Nanobody variants against a DUF4333 domain-containing protein

The starting design is a 116-residue nanobody (VHH) that lays its CDR3 along a strand of the target, while CDR1 and several framework residues meet a neighbouring helix. The target is a DUF4333 domain-containing protein from Nocardiaceae, and the sequence used may be just one domain of it. All structures and binding outcomes here come from computation, not from experiment.

Target sequence: MRARPVTPSTALTGGIAEIACENAIEDQLKAPSTADFPDTNSKRISGGAFDVRGIVDSENAFGGTVRNYFGCTVAPAGYDKHRVTVNELTNN

Starting nanobody: EVQLQASGGGLVQAGGSLRLSCAASRSIPDIRRSGWYRQAPGKQRELVASINSGGTTNYPDSVKGRFAISRDNAENTVYLQMNSLKPEDTAVYYCNTFTKDRDDFWGQGTQVTVSS

Co-folded model of the target and the binder:
Amino acid sequence: MRARPVTPSTALTGGIAEIACENAIEDQLKAPSTADFPDTNSKRISGGAFDVRGIVDSENAFGGTVRNYFGCTVAPAGYDKHRVTVNELTNN
Amino acid sequence: EVQLQASGGGLVQAGGSLRLSCAASRSIPDIRRSGWYRQAPGKQRELVASINSGGTTNYPDSVKGRFAISRDNAENTVYLQMNSLKPEDTAVYYCNTFTKDRDDFWGQGTQVTVSS
């Protein structure tokens, strides 16, 4: 028997989606503590979800800066809960 | 279903202290990091403290040395100790937990108001 949905007190917004995406991107970097996100943006898509795109600069193994481009989908996943899917992390 | 409850906000004079609590309704498995964010009217939500599963903390320069995050795993609770408060710290404070499965949990906000 499904529980009745509860309206989240912290509804998913573009700002929340950007935070969640950046957290997921950091987890995939070689040196996550060096990560800098100079340009993260979001666009609302269907289902209350957000398409998040941006740039992350981080250090490689040699101390140089590498720029990667990322994309995530962030979607509502229950009571005050969201799910992040990383769609892209590439150094074009 | 896990729910996060943030509490401990209030009105305080500049230079004062507050301690925020974020209690989870049950243990959250495989936590990658927990954090406190704040949002003032017309501004984006910003990180003020984080703590990862290994206990490593991170703070932006605006609060470094004044704020301290800690975790009590036995109580499923994350704390934010805020000292030397300034009017610029006035905001709604939100707690967050992010898991290895990429689940992103948020608590309801607690208002912190610092008067001069």

Numbering runs sequentially along each chain, without an antibody scheme. The backbones of binder R102, D104 and W106 hydrogen-bond to those of target V84, H82 and D80, respectively. Along the helix, binder Y37, R45 and W106 gather around target I19, binder F98 covers target N23 and A24, and binder R32 pairs with target D27. Every edit is made in the nanobody, and each variant is compared with the parent, the best design so far.

The first variant is D104->Q. In CDR3, the aspartate rests against target A20 and H82, and hydrogen-bonds to H82 beyond their backbone pairing. The variant is far less likely to bind, by the model, and cannot be placed reliably on the target. Glutamine may be too long for this spot between helix and strand.

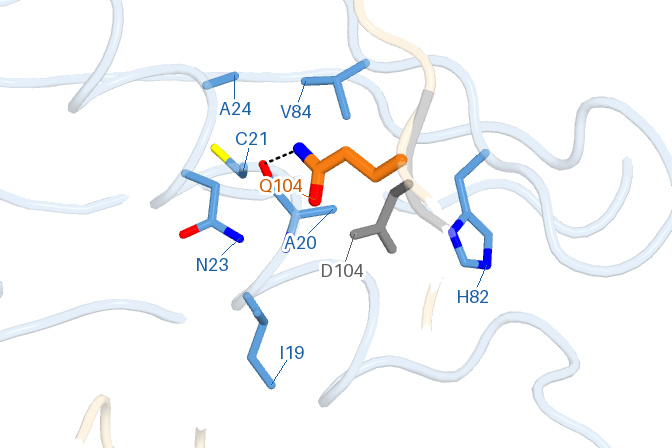
D104->Q near target A20, N23 and H82, with the old side chain gray, the new one orange and target residues blue. Here and below, any dashes link polar atoms that lie close in one sampled model; some don't hold up in repeat predictions, and the text doesn't count them.

D103->Y replaces the adjacent aspartate, which forms salt bridges with target K81 and R83. The modelled interaction gets stronger, and this variant becomes the parent. The tyrosine lies against target A77, K81 and R83, while binder E1 picks up a salt bridge to K81. The ring plausibly suits the alanine and the long hydrocarbon stems of the basic residues.

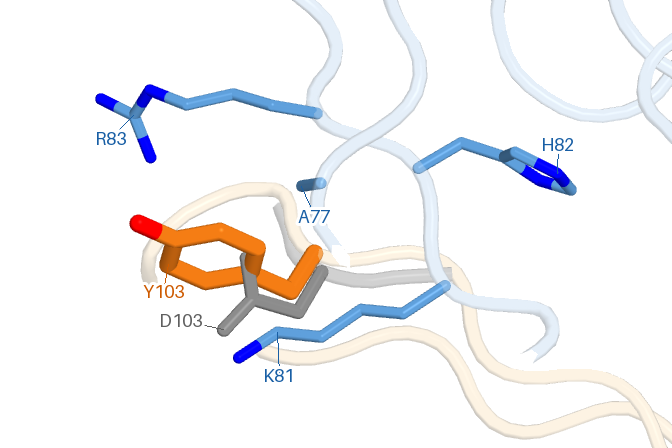
D103->Y beside target A77, K81 and R83.

N58->Y + Y103->D changes a CDR2 residue with no lasting target contact and removes the tyrosine from target A77, K81 and R83. The modelled interaction gets much weaker, with no dependable placement. This sequence is simply the starting design with N58->Y, which casts suspicion on that edit, but the contacts offer no explanation.

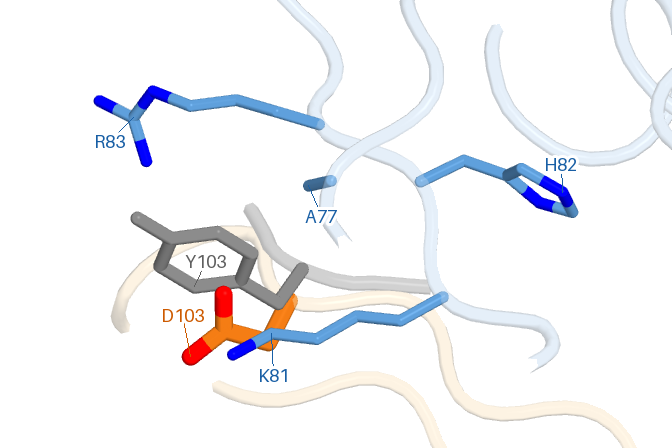
Y103->D, overlaid on the parent's pose, with target A77, K81 and R83.

Y103->E + D104->N alters both the tyrosine on target A77, K81 and R83 and the aspartate on target A20 and H82. By the model, this variant is less likely to bind. The glutamate forms salt bridges with target K81 and R83 but leaves A77, and binder E1 loses its salt bridge. The asparagine keeps only the backbone bond with H82 and adds a hydrogen bond to target N23. Either edit could be responsible.

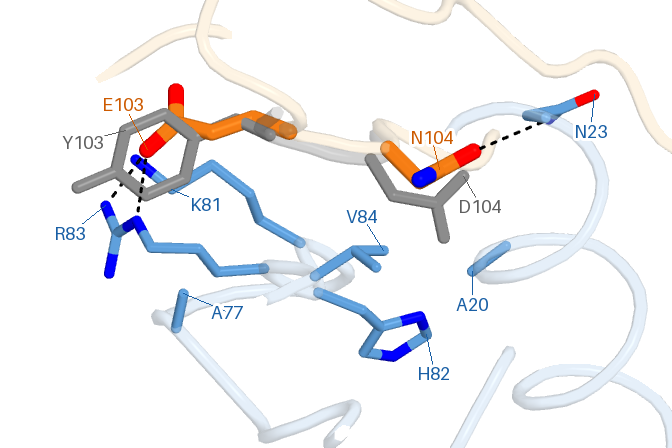
Y103->E + D104->N with target A20, N23, K81, H82 and R83.

R102->I edits a CDR3 arginine that pairs with the backbone of target V84 and leans on V84 and V86. The result is a far weaker modelled interaction. Isoleucine keeps the V84 contacts but does not reach V86. Elsewhere, binder D104 loses its side-chain contacts with target H82, and binder E1 trades its salt bridge for a hydrogen bond to the backbone of target Y79. A branched, nonpolar residue here may shift the way CDR3 sits.

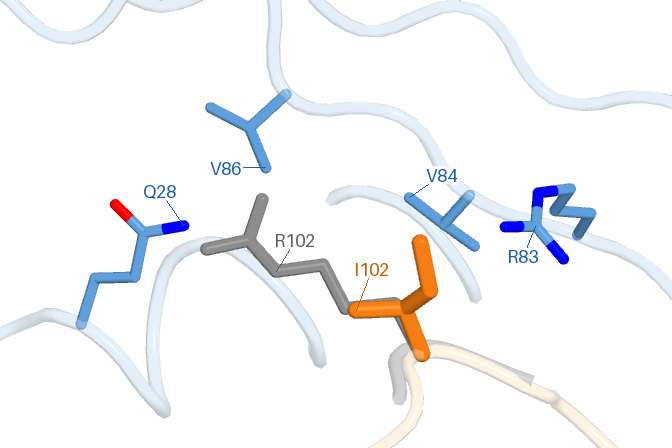
R102->I near target Q28, V84 and V86.

D104->Y puts an aromatic ring in place of the aspartate that touches target A20 and H82. The model makes binding much less likely and finds no convincing arrangement of the complex. As with glutamine, a lack of room is the probable cause.

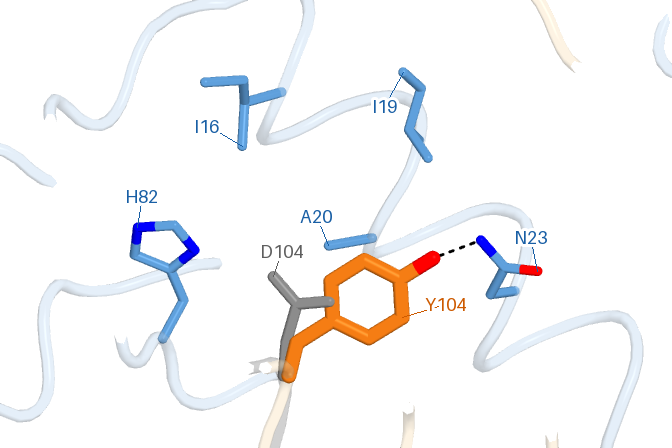
D104->Y among target I19, A20, N23 and H82.

D104->S exchanges the same aspartate, still against target A20 and H82, for a smaller polar residue. The variant is more likely to bind, by the model, and becomes the parent, carrying Y103 and S104. Serine retains just the backbone bond to H82, and binder R45 gains a hydrogen bond to target T10. A small, uncharged side chain may let the surrounding interface settle more comfortably.

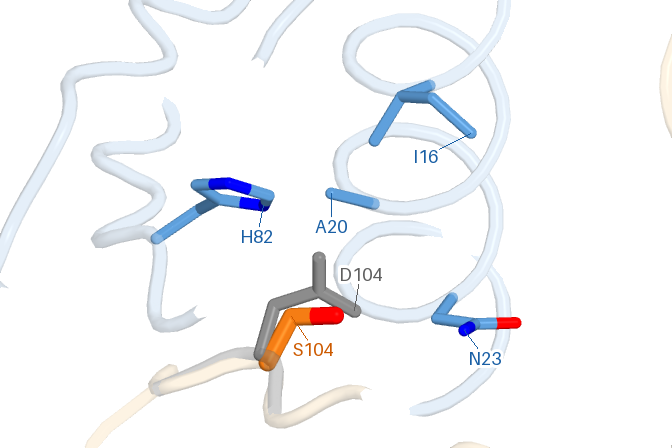
D104->S near target I16, A20, N23 and H82.

S104->G removes the side chain from a residue whose only contact is the backbone bond to target H82. The modelled interaction weakens sharply. That bond survives and binder W106 now touches H82, but binder R45 loses its hydrogen bond to target T10. Glycine's flexibility may make this stretch of CDR3 harder to hold in an extended shape.

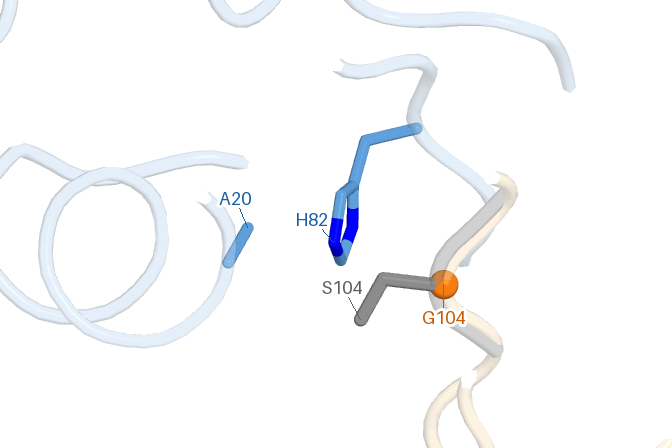
S104->G with target A20 and H82.

F98->V + D101->Q makes two CDR3 edits. The phenylalanine spans target N23, A24 and D27 in the parent, and the backbone of the aspartate hydrogen-bonds to target R83. Binding becomes far less likely in the model, which gives no trustworthy position for the nanobody. Losing the broad ring on the helix is a reasonable explanation, though neither edit is tested alone.

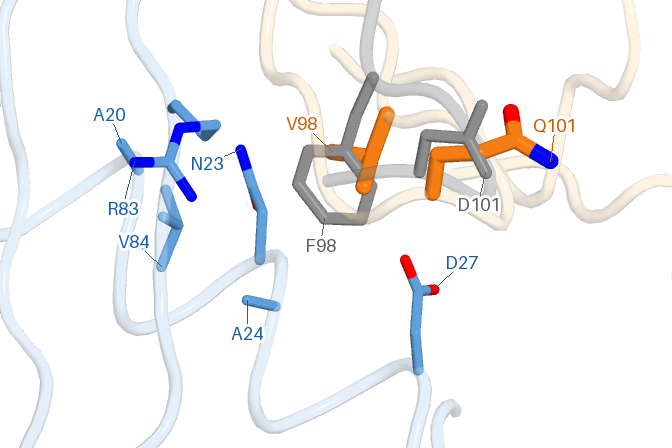
F98->V + D101->Q with target N23, A24, D27 and R83.

D101->E lengthens the acidic residue whose backbone bonds to target R83. The modelled interaction is essentially unchanged, and the parent stays. Glutamate makes the same bond, as might be expected for a contact that does not use the side chain.

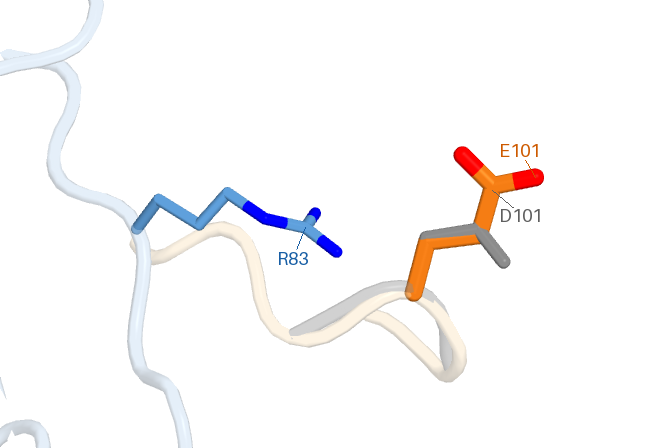
D101->E beside target R83.

R102->K swaps one basic residue for another where the arginine meets target V84 and V86. By the model, the variant is about as likely to bind as the parent, and it is not carried forward. Lysine holds on to V84, backbone bond included, but loses V86. Isoleucine also loses V86, so its poor showing more likely reflects its branching or lack of charge.

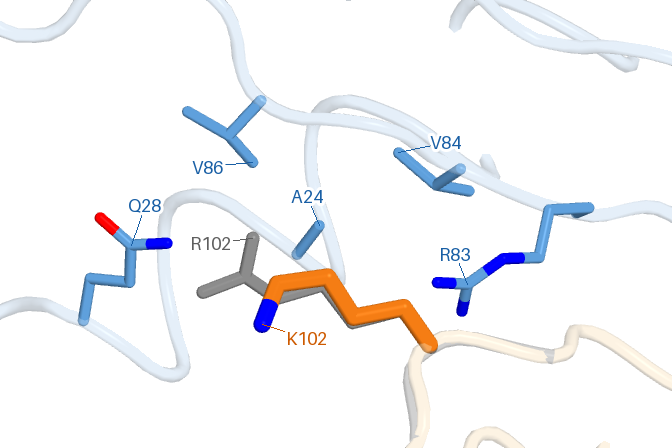
R102->K near target Q28, V84 and V86.

R32->N shortens the CDR1 arginine that lies against target D27 and forms a salt bridge with it. The modelled interaction gets weaker. Asparagine offers D27 only a hydrogen bond, and binder R102 slips away from target V86. A short, neutral side chain probably engages too little of this part of the helix.

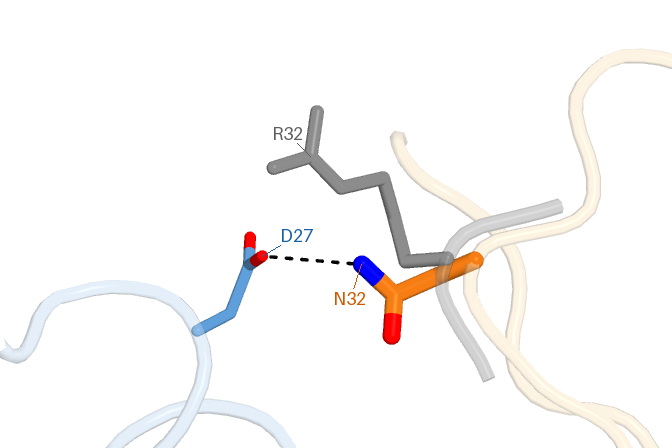
R32->N beside target D27.

Y103->N replaces the ring on target A77, K81 and R83 with a small amide. The modelled interaction holds about level, and tyrosine is retained. Asparagine touches K81 and hydrogen-bonds to R83, which may make up for the lost packing.

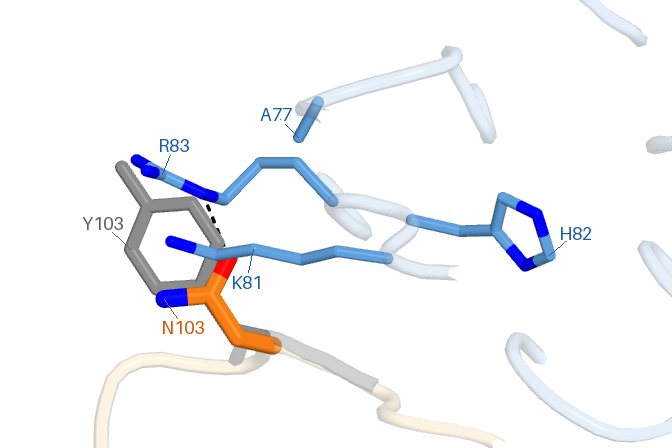
Y103->N with target A77, K81 and R83.

Y103->D restores the starting residue in place of the tyrosine on target A77, K81 and R83, this time with binder S104 next door. The model finds binding about equally likely, so the parent is unchanged. Aspartate lies against K81 and R83 and forms salt bridges with them. Tyrosine's earlier advantage thus seems to depend on context, showing beside binder D104 but fading beside S104.

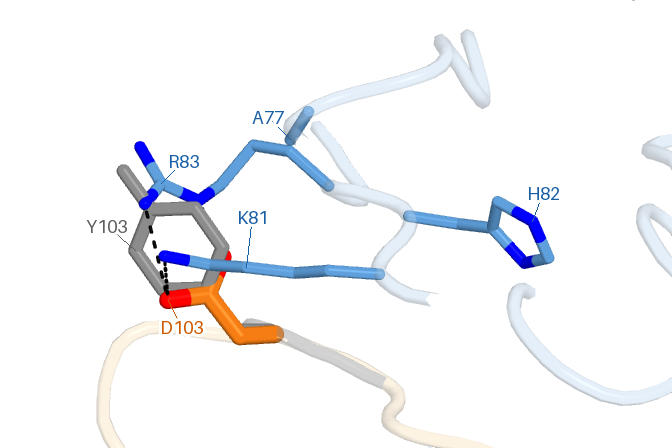
Y103->D with target A77, K81 and R83.

D101->E + F105->M edits the aspartate whose backbone bonds to target R83 and the CDR3 phenylalanine that rests on target K81. The modelled interaction gets stronger, and both edits pass into the new parent. The glutamate only grazes R83, while methionine keeps the contact with K81. Since D101->E alone makes little difference to the same parent, the gain probably comes from F105->M or from the combination. Flexible methionine may fit the lysine's stem better, though the contacts do not show why.

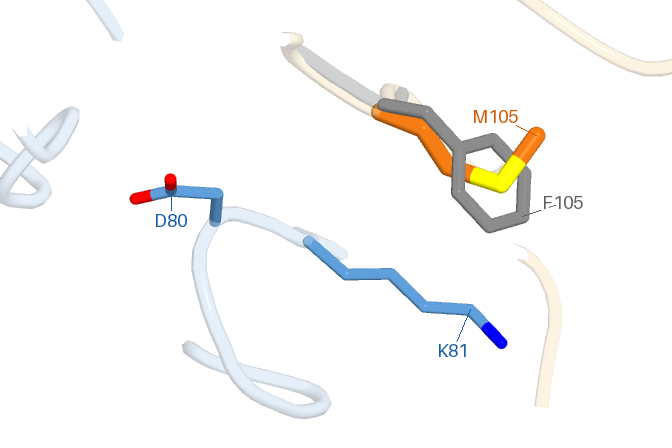
F105->M beside target D80 and K81.

M105->E introduces a negative charge where the methionine lies along target K81. This variant is much less likely to bind, by the model, and no reliable complex emerges. Although glutamate could in principle pair with the lysine, the position appears to need nonpolar packing, and nearby target D80 may repel an acid.

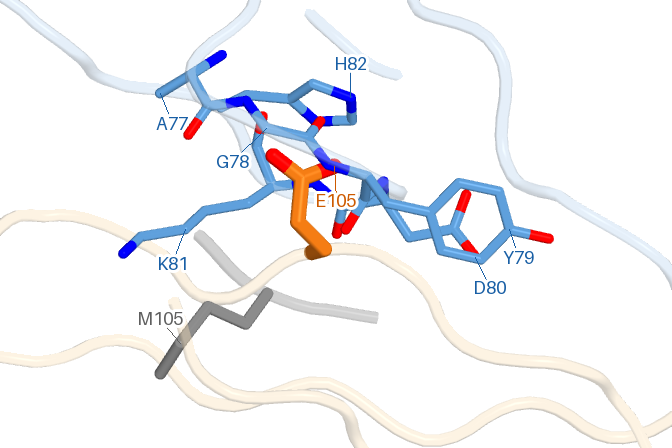
M105->E, overlaid on the parent's pose, with target Y79, D80 and K81.

R32->Y puts a ring in place of the arginine that pairs with target D27. There is little change in the modelled interaction, and arginine stays. Tyrosine lies across target E26 and D27, while binder F98 loses touch with D27 and binder R102 with target V86. Broad contact with the helix can apparently stand in for the salt bridge, where asparagine's hydrogen bond cannot.

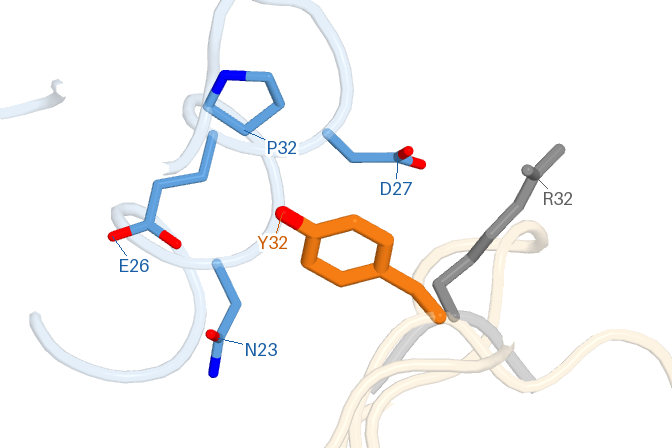
R32->Y near target N23, E26 and D27.

The best design overall is the starting nanobody with D101->E + D103->Y + D104->S + F105->M, all in CDR3. By the model it is far more likely to bind than the start, and its interface is predicted with confidence.

Final nanobody: EVQLQASGGGLVQAGGSLRLSCAASRSIPDIRRSGWYRQAPGKQRELVASINSGGTTNYPDSVKGRFAISRDNAENTVYLQMNSLKPEDTAVYYCNTFTKERYSMWGQGTQVTVSS

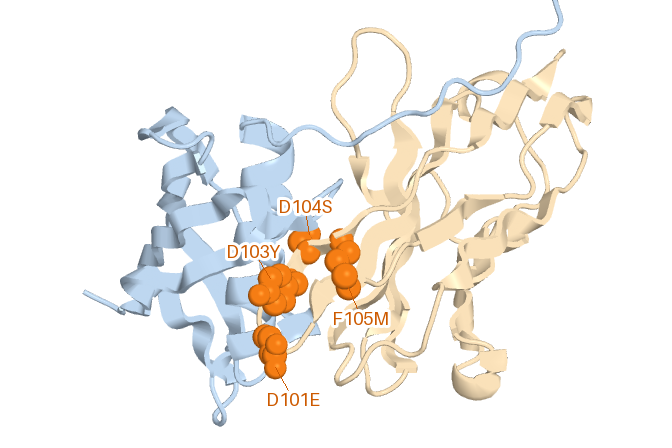
The whole final complex, with the target pale blue, the binder pale orange and side chains that differ from the start as orange spheres.

Against this target, the predictions favor a binder whose backbone at 102, 104 and 106 pairs with target V84, H82 and D80 while its side chains cover the adjacent helix. Binder Y37, R45 and W106 shield the hydrophobic patch at target I16 and I19, and binder R33 reaches target N23 and E26, although no edit tests those four binder positions.

Binder position 104 does best with a small side chain, serine being the best tried, and 105 with a nonpolar one such as methionine against target K81. Position 102 suits a long basic residue, and 32 an arginine or tyrosine that can lie against target D27. Position 103 accepts tyrosine, asparagine or aspartate once S104 is present, and 101 takes either acid. The predictions argue against glutamine, tyrosine or glycine at 104, isoleucine at 102, glutamate at 105 and asparagine at 32. With less certainty, because the evidence comes from paired edits, they also favor keeping binder F98 and N58.